# An antibody Fv at the surface of FeoA

The starting design is an antibody Fv whose heavy chain (HC) and light chain (LC) share a patch on FeoA, a small protein involved in bacterial iron transport. All structures here are computed, and each change in binding is a model's prediction about the interface, never a measurement.

Target: MPNNVCLLSDLTPGDSAIITSISEEAPDAVRRRLNDLGFAPGTPITMTRRAPMGDPSMFRLRDYNICLRKSEAQQLHVTTPTSP

Starting design: VH: DVQLQESGPSLVKPSQTLSLTCSVTGDTLSVNSWSWIRKFPGNRLEYMGYVLSGGNTYYNPSLKSRISITRDTSKNQYYLDLNSVTTEDTATYYCANQSFDYWGQGTLVTVSA VL: DIVLTQSPATLSVTPGNSVSLSCRASQSVLAFLHWYQQKSHESPRLLIKALNQRASGIPSRFSGSGSGTDFTLSINSVETEDFGMYFCQQIHSSNYTFGGGTKLEIK

Numbering runs sequentially along each chain, without an antibody numbering scheme. Binder residues carry HC or LC, and bare residue names belong to FeoA.

The heavy chain reaches from the helix at N35 across the loop at A40 and P41, with HC L52 and HC Q98 both meeting R62. The light chain covers the strand residues S16, I18 and P44, and extends to P81 near the C-terminus. Each trial adds mutations to the best design so far, the incumbent.

## The heavy chain around R62

Trial 1 is HC Q98D/S99D, in CDR-H3. HC Q98 lies against A40, G42 and T43 and hydrogen bonds to R62, while HC S99 bonds to the backbone of P41 and G42. The pair leaves the predicted hold on FeoA much looser. The model cannot place the variant with confidence. Aspartate might seem a natural partner for R62, but adjacent negative charges probably suit this otherwise uncharged patch poorly.

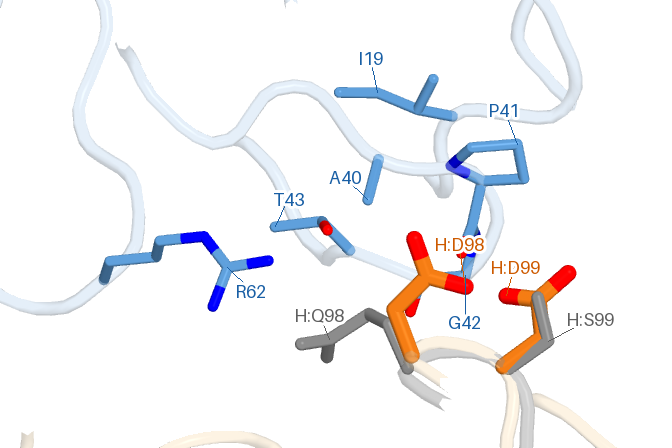
HC Q98D/S99D laid onto the earlier pose near A40 to T43 and R62, with old side chains gray, new ones orange and target residues blue. Here and below, any dashes link polar atoms that lie close in one sampled model; the description keeps to bonds found in a majority of the models.

Trial 2, HC G54T/Q98I, changes the same glutamine along with a CDR-H2 glycine that grazes D36. The computed verdict is strongly unfavorable. Again no reliable pose emerges. Isoleucine cannot supply the hydrogen bond to R62, though a branched threonine in place of glycine could also strain its loop.

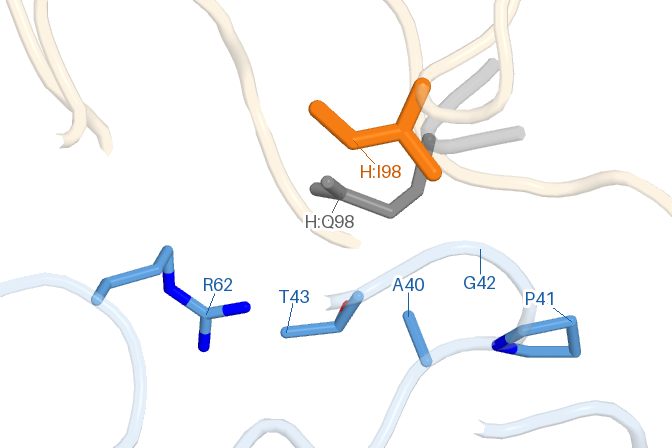
HC Q98I beside A40, P41, G42, T43 and R62.

Trial 3, HC Y50R/G54R, replaces residues that only brush R62 and D36, respectively. Predicted affinity turns out far lower. With no dependable pose, the cause is uncertain, but repulsion between HC R50 and R62 is plausible.

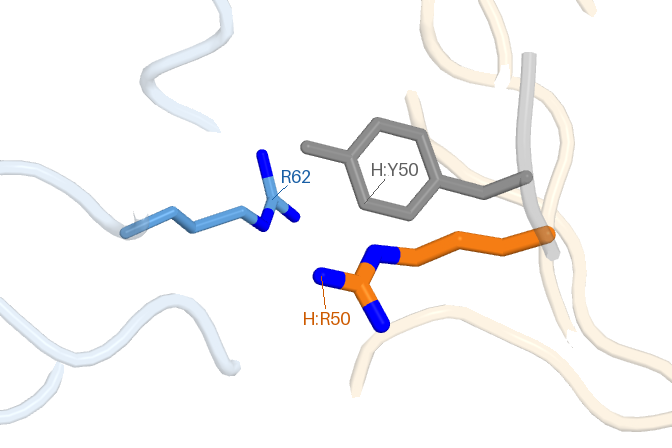
HC Y50R next to R62.

## CDR-H1 and the light chain near P81

Trial 4 is HC V31S, at a valine with no consistent target contact. The model marks it as roughly affinity-neutral. The serine just reaches P41. HC Y50 gains a hydrogen bond to R62 and LC H92 bonds to R60, while HC Q98 loses touch with A40, T43 and R62. These shifts may cancel, and the starting design remains the incumbent.

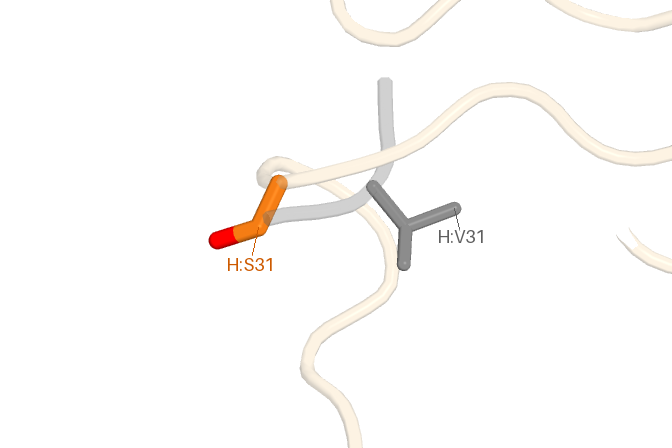
HC V31S, with no target residue close enough to draw.

Trial 5 is HC S33G/LC A31G. The serine lightly touches A40 and R62, and the alanine rests on P81. Predicted affinity goes down sharply. The variant has no trustworthy pose. Glycine removes contact surface and adds flexibility, and either site could be responsible.

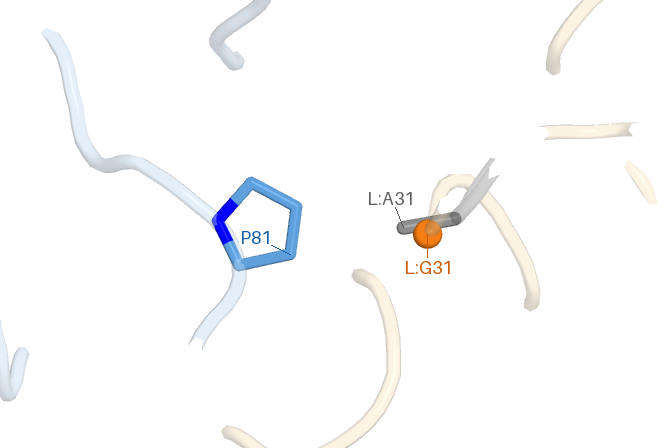
LC A31G beside P81.

Trial 6 is HC G54N/LC Q53I. The glycine sits at the edge of D36, while the CDR-L2 glutamine contacts N3 and hydrogen bonds to T79. The modelled grip becomes tighter, making this the new incumbent. HC N54 hydrogen bonds to the D36 backbone, and LC I53 trades the old contacts for packing on P81. Asparagine tolerates many backbone shapes that glycine adopts, and isoleucine suits proline's nonpolar ring, so either could explain the gain.

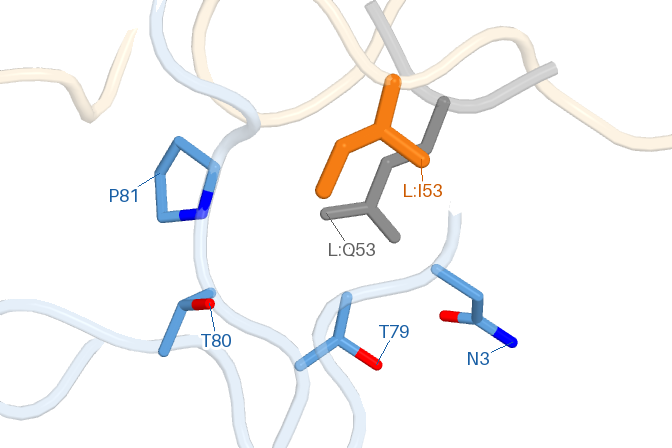
LC Q53I among N3, T79, T80 and P81.

## The surroundings of R62 and D63

Trial 7 is HC N32K, at an asparagine that only skims A40 in the incumbent. The predicted verdict is heavily against it. The lysine finds no steady partner, and HC Q98 loses its bond to R62. A long, charged side chain here may disturb the neighboring CDR-H3, so even a lightly touching residue can matter.

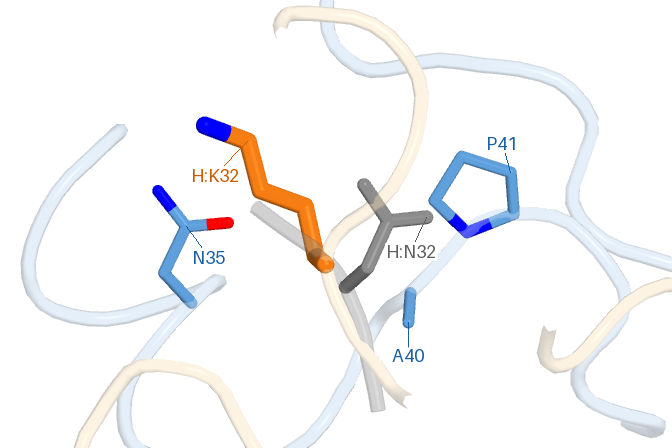
HC N32K near N35, A40 and P41.

Trial 8 is HC Y50W/L52S. The tyrosine has slight contact with R62, and the leucine sits against G38 and R62. Computed affinity comes out much lower. Tryptophan does pack on R62, but serine falls short of the target. HC N54 loses its D36 bond, and HC Q98 leaves G42 while gaining a bond to T43. Losing the leucine's surface is a likely cost, although the larger ring may also displace its neighbors.

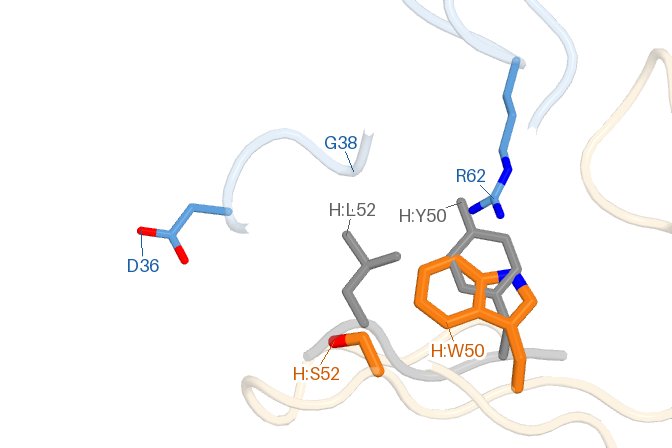
HC Y50W/L52S facing D36, G38 and R62.

Trial 9, LC Y96P, changes a CDR-L3 tyrosine at the fringe of R62. The model rates it strongly affinity-reducing. Proline makes no lasting contact, and HC Q98 loses both its G42 packing and its R62 bond. The tyrosine may support CDR-H3 where the chains meet, or proline may distort its own loop.

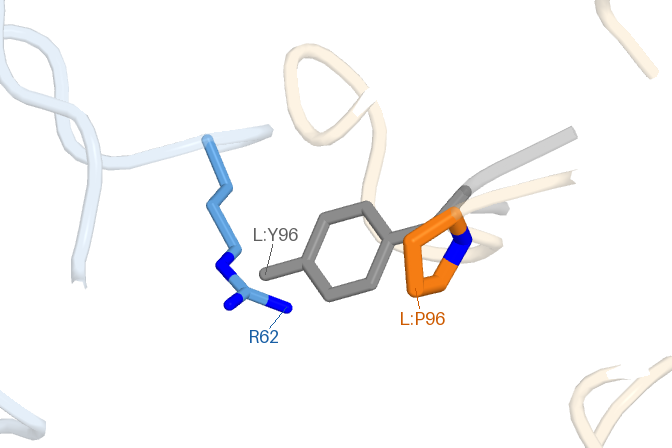
LC Y96P near R62.

Trial 10 is LC L30T/S94D. The leucine brushes S16 and T46, and the serine hydrogen bonds to D63 through side chain and backbone. Predicted affinity falls. Threonine keeps only faint contact with S16, while aspartate puts a negative charge beside D63, the likelier problem. HC Q98 and HC S99 also lose their bonds to R62 and the P41 backbone.

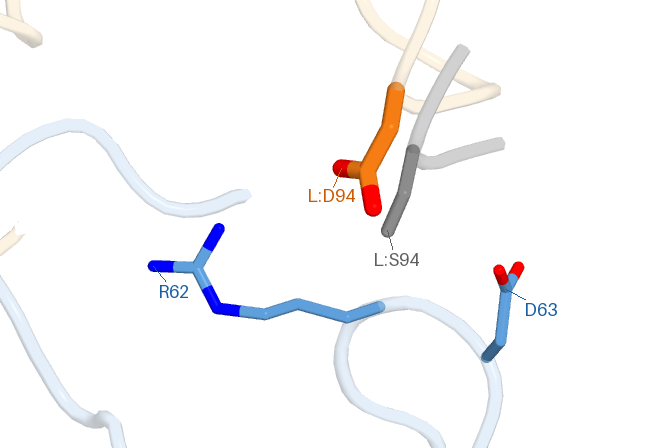
LC S94D beside R62 and D63.

## The first CDR of each chain

Trial 11, LC L30K/A31F, changes that same leucine and the alanine lying on P81. The predicted hold is far tighter, and the pair joins the incumbent. LC K30 hydrogen bonds to S16 and T46, and LC F31 spreads across S16, A17 and P81. Nearby, LC F32 picks up A17 and LC N52 bonds to T82. Lysine's reach seems to suit the target's hydroxyl groups while the ring fills space that alanine left open, though their contributions cannot be separated.

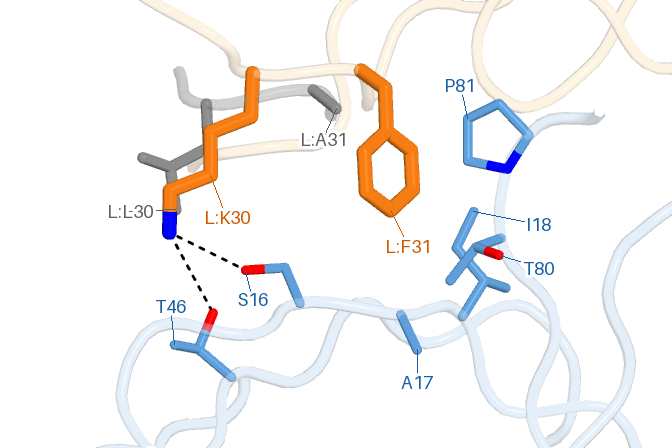
LC L30K/A31F against S16, A17, I18, T46 and P81.

Trial 12 brings back HC V31S, with the valine still lacking a stable contact. This time the computed verdict is favorable, and the serine is kept. It only grazes N35 and P41, but HC S33 gains a hydrogen bond to R62. The benefit may be indirect, through how CDR-H1 settles. Since the same mutation was neutral in trial 4, its value appears to depend on the rest of the design.

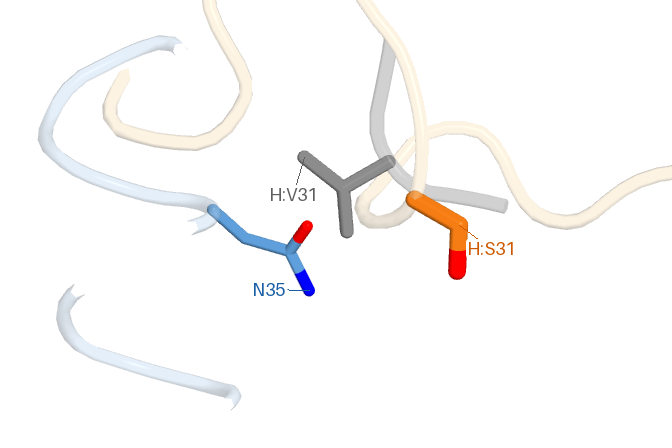
HC V31S near N35.

## CDR-H2 and the light-chain contacts opposite

Trial 13 is HC L52R/LC N52A. The leucine covers G38 and R62, and the asparagine rests on P81 while bonding to the side chain and backbone of T82. Modelled affinity ends up lower. HC R52 packs and hydrogen bonds with Y64 but brings its charge close to R62, which exchanges its HC S33 bond for one with LC Y96. LC A52 hardly reaches P81. Repulsion and the missing T82 bonds could both contribute.

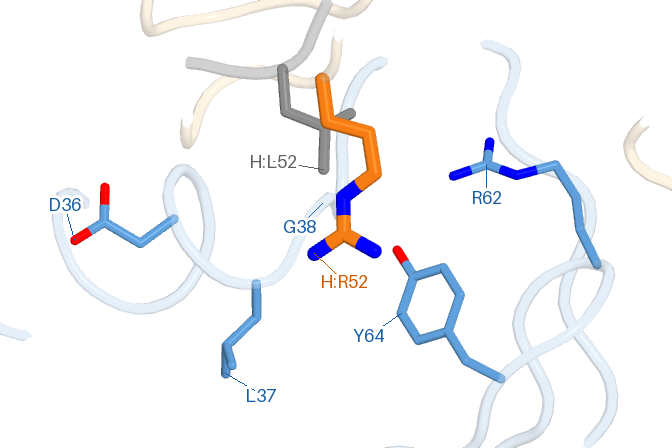
HC L52R among D36, G38, R62 and Y64.

Trial 14, HC S30R/LC N52K, changes that asparagine again, plus a serine in marginal contact with N35. The prediction is about affinity-neutral, so the incumbent stands. Arginine likewise only brushes N35. Lysine packs on P81 and T82 and keeps the bond to the T82 backbone, although LC L51 slips off P81. Preserving much of the asparagine's role may be why it is tolerated.

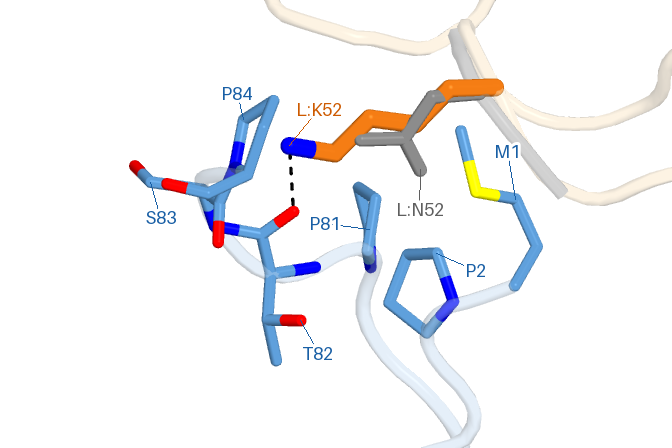
LC N52K near P81, T82 and S83.

Trial 15 is HC Y50K/S53T. In the incumbent, the tyrosine packs against R62 and the serine against N35. Predicted affinity drops steeply. Threonine gains a bond to the N35 backbone, but lysine scarcely meets R62, HC S33 loses its bond there, and HC L52 lifts off G38 and R62. Exchanging a ring for a positive charge beside arginine is a plausible cause, echoing trial 3, though neither trial isolates it.

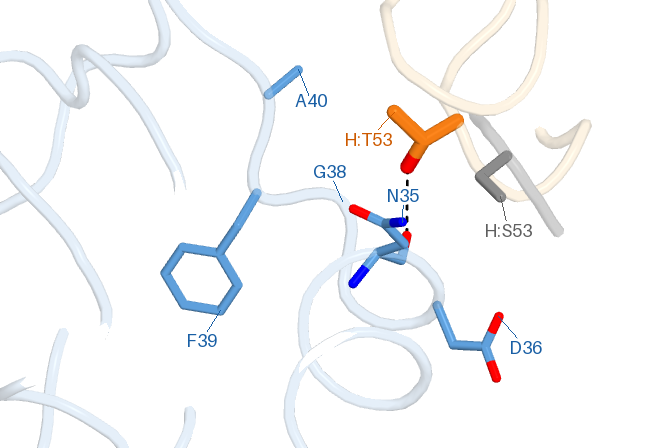
HC S53T beside N35, D36 and G38.

Trial 16, HC S53E/LC F32D, replaces the serine on N35 and the phenylalanine spanning S16, I18 and P44. The modelled hold loosens greatly. Glutamate finds no regular contact, aspartate retains only P44, and LC N52 loses a bond to T82. A short, charged side chain is probably a poor cover for this largely nonpolar patch, and the glutamate may add to the loss.

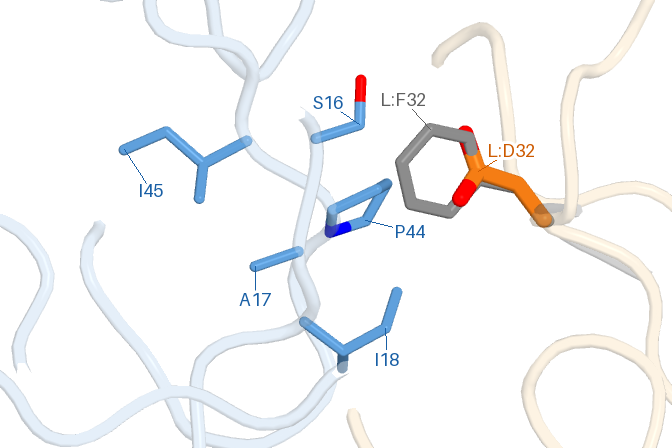
LC F32D facing S16, I18 and P44.

## The resulting complex

The best design is the one from trial 12, carrying HC V31S/G54N and LC L30K/A31F/Q53I. Its interface is modelled with confidence, and its predicted binding is far stronger than at the start.

Final design: VH: DVQLQESGPSLVKPSQTLSLTCSVTGDTLSSNSWSWIRKFPGNRLEYMGYVLSNGNTYYNPSLKSRISITRDTSKNQYYLDLNSVTTEDTATYYCANQSFDYWGQGTLVTVSA VL: DIVLTQSPATLSVTPGNSVSLSCRASQSVKFFLHWYQQKSHESPRLLIKALNIRASGIPSRFSGSGSGTDFTLSINSVETEDFGMYFCQQIHSSNYTFGGGTKLEIK

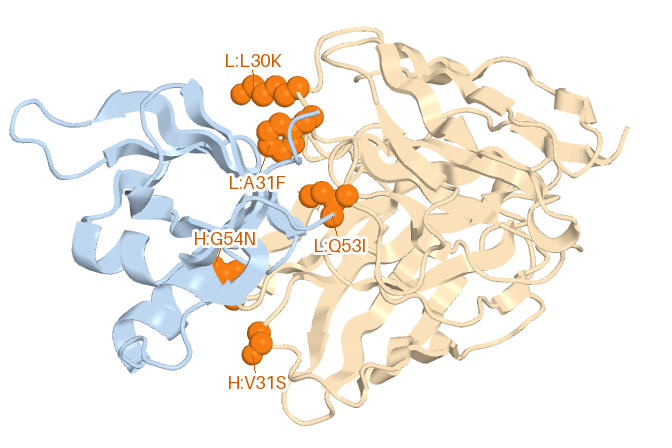
The whole final complex, with FeoA pale blue, the binder pale orange and side chains that differ from the start as orange spheres.

## What FeoA wants from a binder

Around R62, the predictions favor uncharged partners: HC Q98 and HC S33 for hydrogen bonds, HC Y50 and HC L52 for packing, and LC Y96 alongside. They also favor small polar residues along the helix and loop, with HC S53 on N35, HC N54 and HC S99 bonding to the target backbone, and serine at HC 31 once the other gains are present.

On the light-chain side, they favor aromatic rings at LC 31 and 32 over the S16 to I18 strand, and nonpolar LC I53 and LC I91 on P81 and P44. Hydrogen bond donors complete the edge: LC K30 for S16 and T46, LC N52 for T82, and LC S94 for D63.

The predictions argue against lysine at HC 32 and proline at LC 96. With less certainty, because those mutations came in pairs, they also disfavor positive charge at HC 50 or 52, aspartate at HC 98 and 99 or LC 32 and 94, and shrinking side chains that already lie against FeoA.